# Mutations in a minibinder against a Streptomyces primase/polymerase domain

A tryptophan on a strand, with proline-rich loops around it, marked the site on the target, a Streptomyces protein containing a bifunctional DNA primase/polymerase N-terminal domain. The binder was a helical minibinder of 74 residues.

Target sequence: MLLPVGRSFDVLEVAEYAGGHALVRLERMGLPLGPVAVTPHGRAQFFVAPGAAAELPELLYRMGWDDADLDLRCLGPGDHITAPPSDLGGLGPVRWLRPPTLDTAGRPPHARLVLGTLAYLSHRAGA

Starting binder: DLEKEFEKLKKELEKIEKSEKFQKKYEKNQELITVAFIARVAISEAEESGEEGLEEAVKELKERKKKYKKILNQ

In silico complex, binder last:
């Protein structure tokens, strides 16, 4: 099952290890968070407000990450993701690491709330 | 009347979502979690865009309601 990206949410994608640590840190900070999925090939997918893919270069530039080679990308209009628990390419199911809740389903938060933590932890991992 | 049908479907889904059977399955069923997420996205998109997406939203919510019933009867 595929979900279109770019209408109600964009997706920030990082290595699973960096994403898992980012999630713990962001939750401790009490910041608004959207759903987070993990793929069987080791990616964490953070759901964020739509428009993040278009904003990403400027956000990274303002944070001082414009010259860094980060293992971080943003999926936006024209992209699709595999919805949990669908199988991804025979490797196994995608799964919710942070499931959407009935009361938080609506609009995930802006990328600017999580991007600094994701970039920092992706840089530290050396991925 | 698409607007009346949309509002009716929202209320029907909400009633199912509040049931004890749904709440118990929701915690442990990845498919049900995804079906609920898609329903909430469809509602949000229709409410944001006004009437332009209303027909698509009604179609989506009907499909989500069928999925709710199927999963809850397994």
């Amino acid at each position: 099952m595929l979900l279109p990206v770019g209408r109600s949410f964009d997706v920030l994608e990082v290595a699973e290890y960096a994403g898992g640590h980012a999630l713990v840190r962001l939750e401790r900070m009490g910041l608004p968070l959207g759903p987070v999925a993990v793929t069987p090939h080791g990616r964490a997918q953070f759901f964020v407000a739509p428009g993040a893919a278009a904003e990403l270069p400027e956000l990274l530039y303002r944070m001082g990450w414009d010259d860094a080679d980060l293992d971080l990308r943003c999926l936006g209009p024209g992209d699709h993701i595999t919805a949990p628990p669908s199988d991804l390419g025979g490797l196994g199911p995608v799964r919710w690491l942070r499931p959407p809740t009935l009361d938080t389903a609506g609009r995930p938060p802006h990328a600017r709330l999580v991007l600094g933590t994701l970039a920092y932890l992706s840089h530290r991992a050396g991925a | 009347d698409l607007e009346k049908e949309f509002e009716k479907l929202k209320k029907e889904l909400e009633k199912i979502e509040k049931s004890e059977k749904f709440q118990k399955k929701y915690e442990k069923n990845q498919e049900l979690i995804t079906v609920a997420f898609i329903a909430r996205v469809a509602i949000s998109e229709a409410e944001e865009s006004g009437e332009e997406g209303l027909e698509e939203a009604v179609k989506e919510l009907k499909e989500r309601k069928k999925k709710y019933k199927k999963i809850l009867n397994q």

All structures and changes in binding were computed, and none was measured in the lab.

At the start, the binder's third helix lay across the tryptophan, target W96, while its first two helices met target L102. Each design was made from the current lead and compared with it.

## Q23S

In silico, the Q23S variant's affinity was on par with that of the starting binder, which remained the lead. Binder Q23, in helix 2, had only grazed target L102, and serine made no lasting contact, so there was probably little to lose.

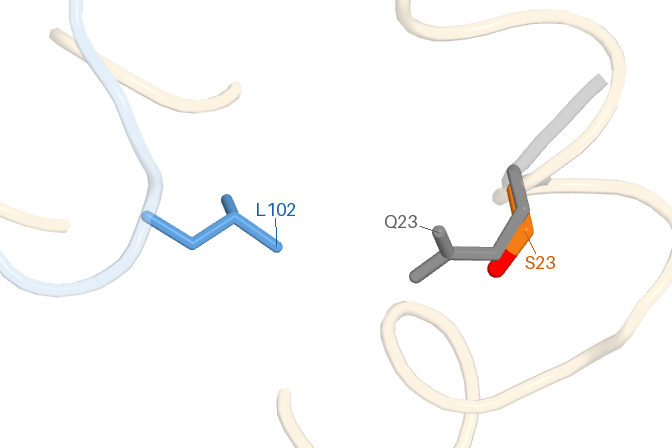
Q23S near target L102, with the old side chain in gray, the new one in orange and the target in blue. Here and below, any dashes link polar atoms that lie close in one sampled model; the discussion ignores those that don't recur across predictions.

## E45Q

E45Q gave a binder predicted to be about as good as the current lead, and it was not kept. In helix 3, both glutamate and glutamine touched target S8 and hydrogen-bonded to it, an interaction that needs no charge. Binder S44 gained a hydrogen bond to the backbone of target G106, without evident benefit.

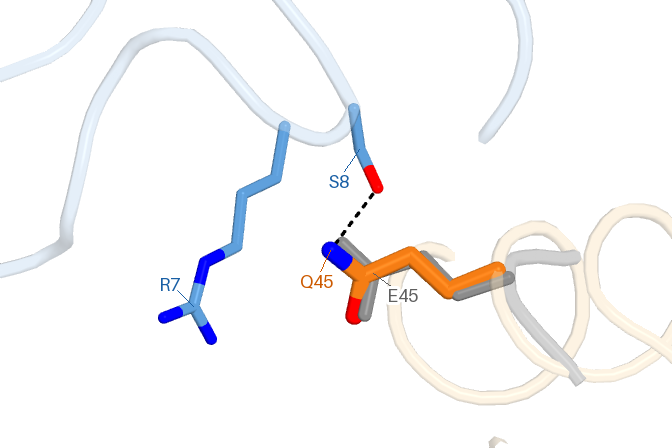
E45Q beside target R7 and S8.

## R40H and V41L

With R40H and V41L, the modelled complex seemed more tightly bound, and this design became the current lead. Both positions lay in helix 3. Histidine rested on target A105, as arginine had. Valine had scarcely reached target S8, whereas leucine packed against S8, F9 and G106. Binder F37 also shifted from target F9 to P35. Leucine's longer reach was a plausible source of the gain, although the pair was not tested separately.

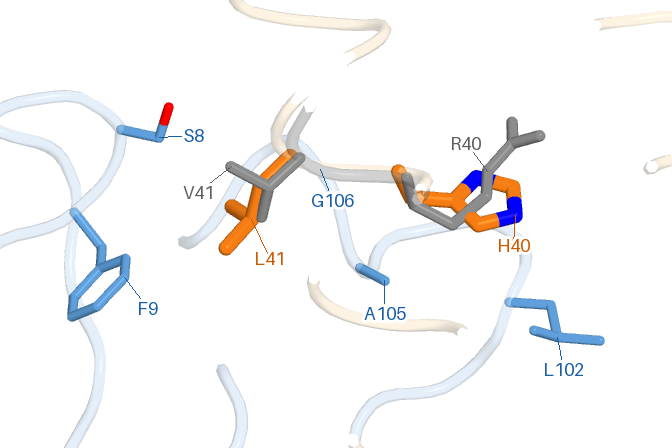
V41L and R40H with target S8, F9, L102, A105 and G106.

## I38V, L41I and R64F

The model suggested that I38V, L41I and R64F left affinity lower than before, so the lead stood. In helix 3, V38 only brushed target M1 and L3, where isoleucine had packed. I41 kept target S8 and F9 but lost G106, as did binder S44. In helix 4, F64 gave up arginine's faint contact with target M1. Thinner packing may have been responsible, but no single mutation could be blamed.

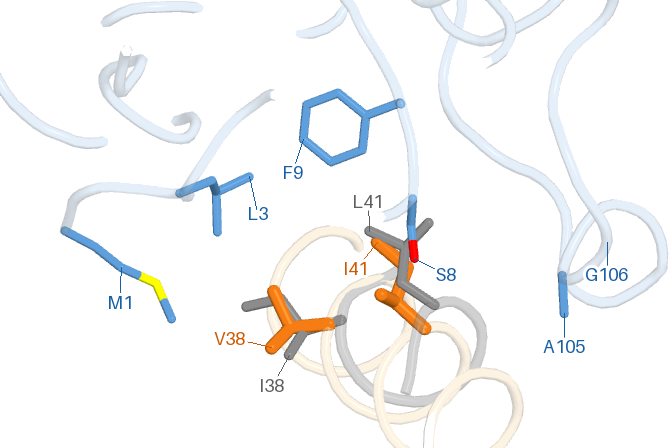
L41I and I38V with target M1, L3, S8, F9, A105 and G106.

## K28T, H40K and L41I

The computed affinity of the K28T, H40K and L41I variant was level with the current lead's, and the mutations were not carried forward. Binder position 28 had no stable contact either way. K40 touched target L102 as well as A105, I41 again lost target G106, and binder F37 picked up target L3 and F9. These gains and losses may have offset one another.

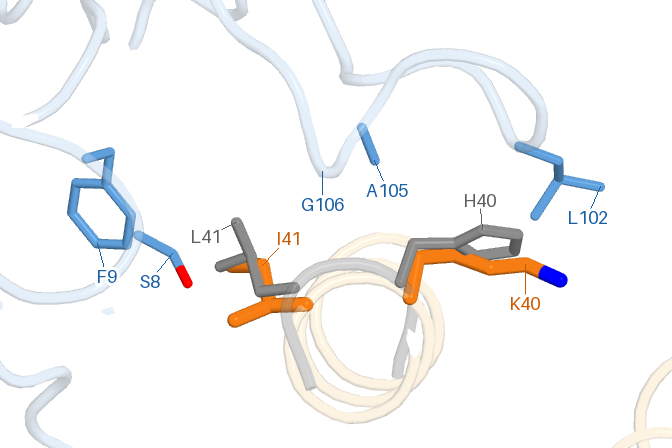
L41I and H40K with target S8, F9, L102, A105 and G106.

## F22H and Y26E

F22H and Y26E made what was predicted to be a far poorer binder, and both were dropped. In the lead, these two aromatic residues of helix 2 lay against target L102, and Y26 hydrogen-bonded to the backbone of target P100. The variant could not be placed reliably, so its contacts were unknown. More polar side chains probably made a poor cover for the target's leucine.

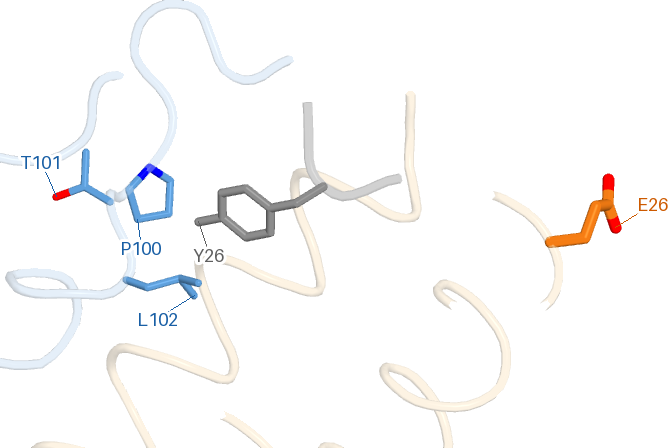
Y26E, overlaid on the earlier design's pose, with target P100, T101 and L102.

## E20K and L41V

With E20K and L41V, the predicted complex seemed more loosely bound, and the lead was unchanged. Binder position 20, in helix 2, held no contact before or after. The return to valine at 41 replaced packing against target S8, F9 and G106 with glancing contact at S8, A105 and G106, although binder F37 gained target L3 and F9. This supported the case for leucine's reach, without excluding an effect of the charge reversal.

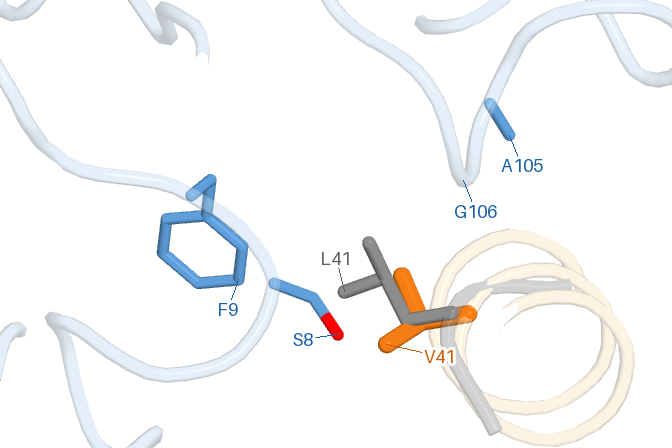
L41V with target S8, F9, A105 and G106.

## Y26E and F37Y

The model put affinity far lower after Y26E and F37Y, and neither was kept. E26 lost the hydrogen bond to target P100 and hardly reached L102. In helix 3, Y37 still met target F47, W96 and P100, but no longer P35 or A105. Binder L41 also came off target S8, and binder S44 off target G106. A hydroxyl may have suited this nonpolar patch poorly, but losing the ring at 26 could also have explained the drop.

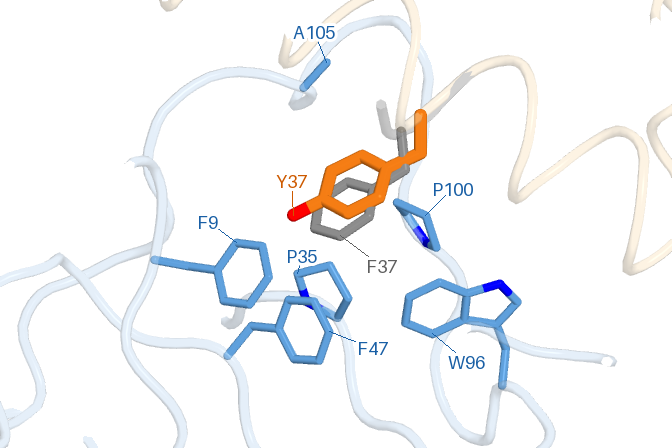
F37Y among target F9, P35, F47, W96, P100 and A105.

## I33Q

In silico, the I33Q variant's affinity improved over the current lead, which it replaced. Isoleucine in helix 3 had packed against target W96, P99 and P100. Glutamine kept W96 and P99, while binder E45 lost a salt bridge to target R7. The contacts did not explain the gain, though they showed that a polar side chain could lie against these rings.

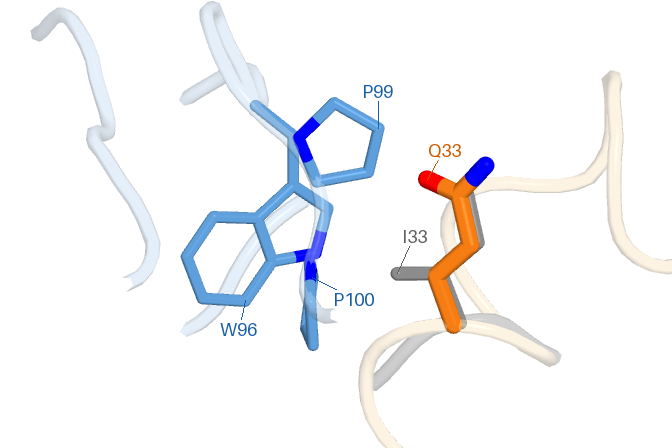
I33Q against target W96, P99 and P100.

## E17R and E48D

E17R and E48D yielded a binder expected to be much weaker than the current lead, and it was set aside. R17 in helix 1 still touched target L102, and D48 in helix 3 kept the salt bridge to target R107. However, binder S44 lost both its hydrogen bond and its packing with target G106. The shorter aspartate may have shifted the helix, or the positive charge at 17 may have been unfavorable, but the size of the drop was not clearly explained.

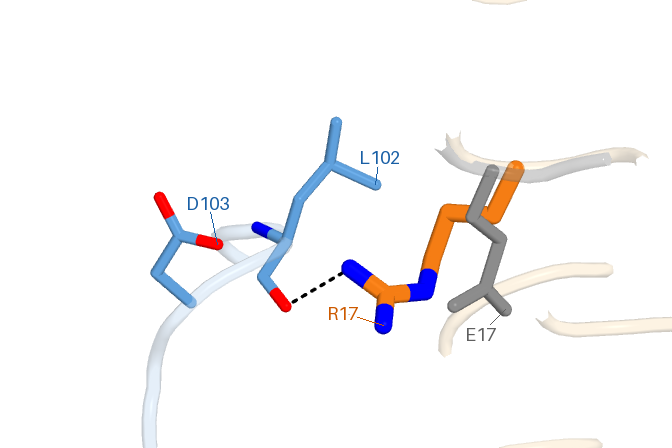
E17R near target L102 and D103.

## E31I, Q33R and H40Y

With E31I, Q33R and H40Y, the modelled complex seemed far more loosely bound, so the lead stayed. All three lay in helix 3, where E31 had met target P85, Q33 target W96 and P99, and H40 target A105. No trustworthy arrangement of the complex emerged, leaving no new contacts to account for the loss.

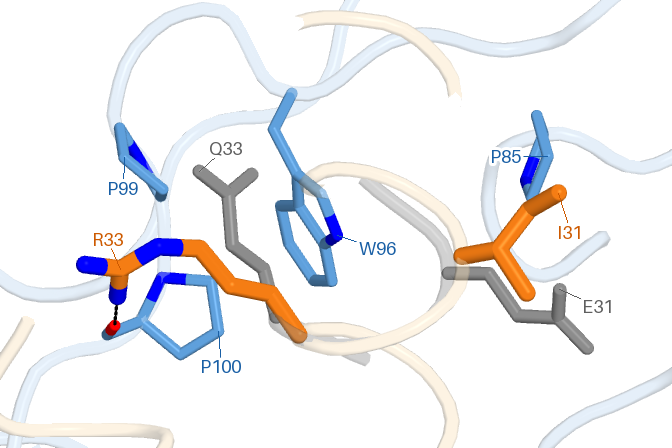
Q33R and E31I with target P85, W96, P99 and P100.

## H40N

The model suggested that H40N lowered affinity, and histidine was retained. Asparagine traded packing against target A105 for hydrogen bonds to the backbone of target T101 and D103. Binder F37 also lost A105, and binder S44 lost its hold on target G106. The new hydrogen bonds, which must compete with water, apparently did not repay the lost contacts.

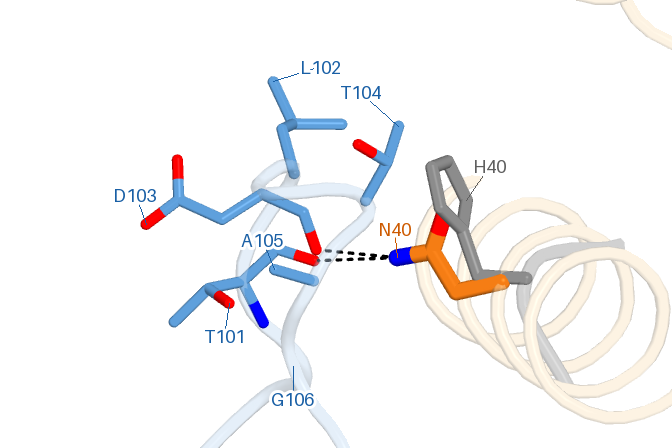
H40N beside the target loop from T101 to G106.

## Y26I

The Y26I variant's computed affinity declined relative to the current lead, and it was not kept. Isoleucine retained neither the hydrogen bond to target P100 nor the packing against L102, and binder F22 also lost L102. This single mutation suggested that hydrophobicity was not enough here without the reach of a ring.

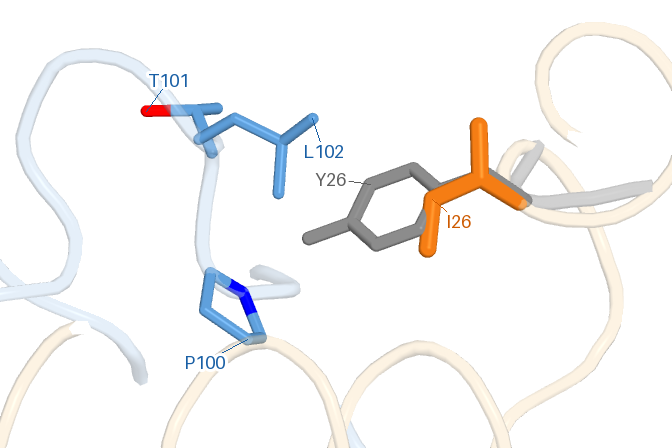
Y26I with target P100, T101 and L102.

## Q30D

Q30D was predicted to leave the binder on par with the current lead, so glutamine stayed. In helix 3, Q30 had touched target P85, R95 and W96 and hydrogen-bonded to the W96 backbone. Aspartate lay against target P84, P85 and W96 without that bond, which therefore seemed dispensable.

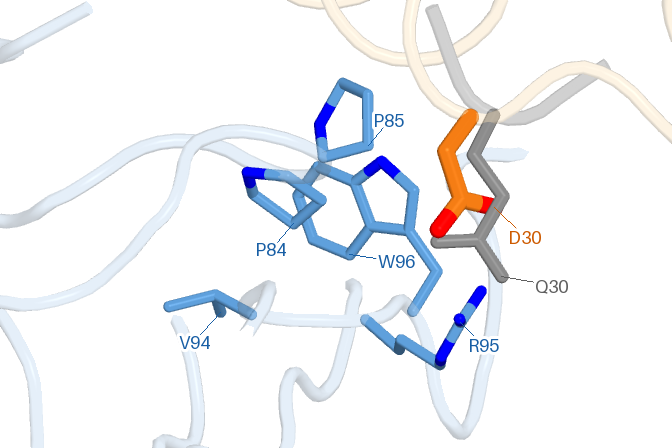
Q30D with target P84, P85, V94, R95 and W96.

## R64M

With R64M, the predicted complex seemed more tightly bound, and the design became the current lead. Arginine in helix 4 had only skimmed target M1, and methionine made no persistent contact, so the contacts offered no explanation. An indirect effect of removing the charge was possible.

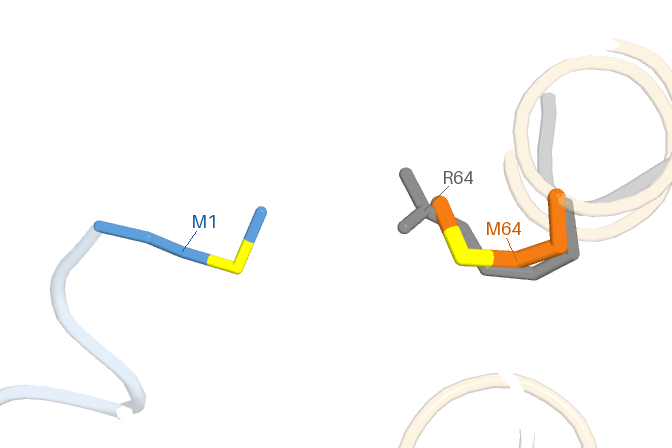
R64M near target M1.

## S19T, Y26F and H40R

The model suggested that S19T, Y26F and H40R left affinity about where it was, and this design was not adopted. Binder position 19, in a loop, remained without stable contact. F26 kept target L102 but had no hydroxyl to bond to P100. R40 kept target A105 and added packing and a backbone hydrogen bond at L102. The mutations were either each tolerated or balanced one another.

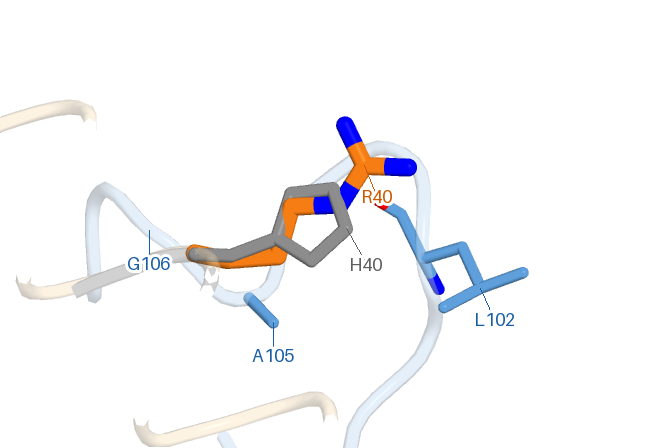
H40R with target L102, A105 and G106.

## Y26F, I38V and L54S

In silico, affinity improved with Y26F, I38V and L54S, and all three were kept. F26 again lay against target L102 without the bond to P100. V38 touched target L3, as isoleucine had in the current lead, and binder loop position 54 made no lasting contact in either form. No new contact explained the gain, and none of the three could be credited alone, but the tyrosine hydroxyl appeared unnecessary.

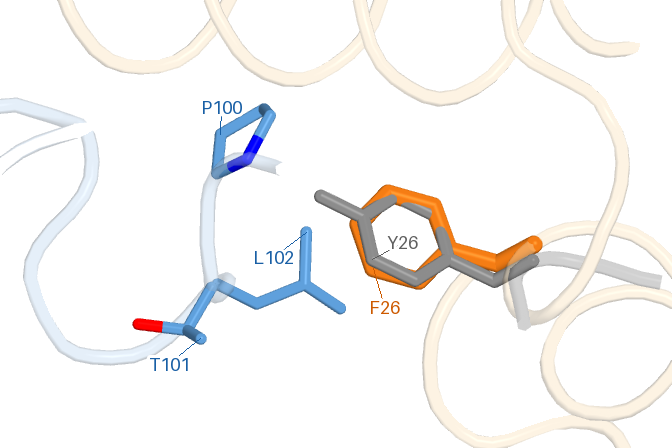
Y26F with target P100, T101 and L102.

## Y26F, I33Q, I38V, R40H, V41L, L54S and R64M together

This last lead was the best design overall. It was predicted to bind far better than the starting binder, and its interface was modelled with confidence.

Final binder: DLEKEFEKLKKELEKIEKSEKFQKKFEKNQELQTVAFVAHLAISEAEESGEEGSEEAVKELKEMKKKYKKILNQ

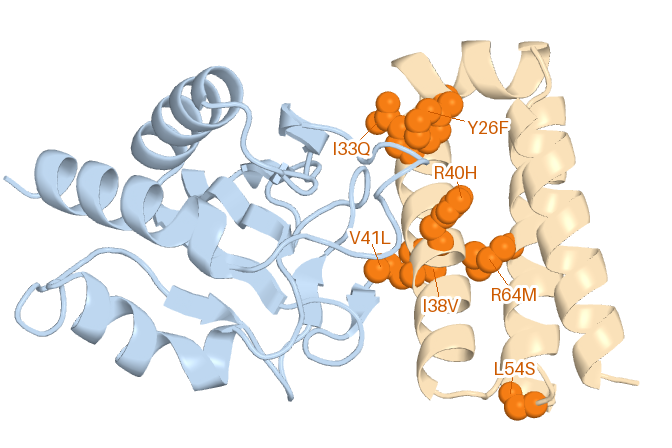
The final complex, with the target in pale blue, the binder in pale orange and the side chains that differ from the start as orange spheres.

## What the predictions favored

The predictions favored an interface carried by binder helix 3. At its center, F37 filled the nonpolar patch formed by target P35, F47, W96, P100 and A105. Binder T34, which was never varied, hydrogen-bonded to target W96 and the P84 backbone. Nearby, glutamine was preferred to isoleucine at binder position 33, while position 30 accepted glutamine or aspartate. At 38, isoleucine or valine could cover target L3.

Further along the helix, leucine at 41 appeared best suited to span target S8, F9, G106 and P108, with isoleucine giving mixed results. Position 40 suited a side chain that reached target A105, either histidine or, in combination with other mutations, lysine or arginine. Binder E45 and E48 paired with target R7 and R107, although glutamine was tolerated at 45. Binder S44 met target G106, and losing that contact repeatedly accompanied weaker predicted binding. In helix 2, position 26 called for phenylalanine or tyrosine against target L102.

The predictions argued most directly against isoleucine at 26 and asparagine at 40. Glutamate at 26 appeared in two large predicted losses. F22H, F37Y, L41V, E17R with E48D, and the combination of E31I, Q33R and H40Y also warranted caution, though their individual effects were not isolated. In general, preserving close packing seemed to matter more than adding hydrogen bonds.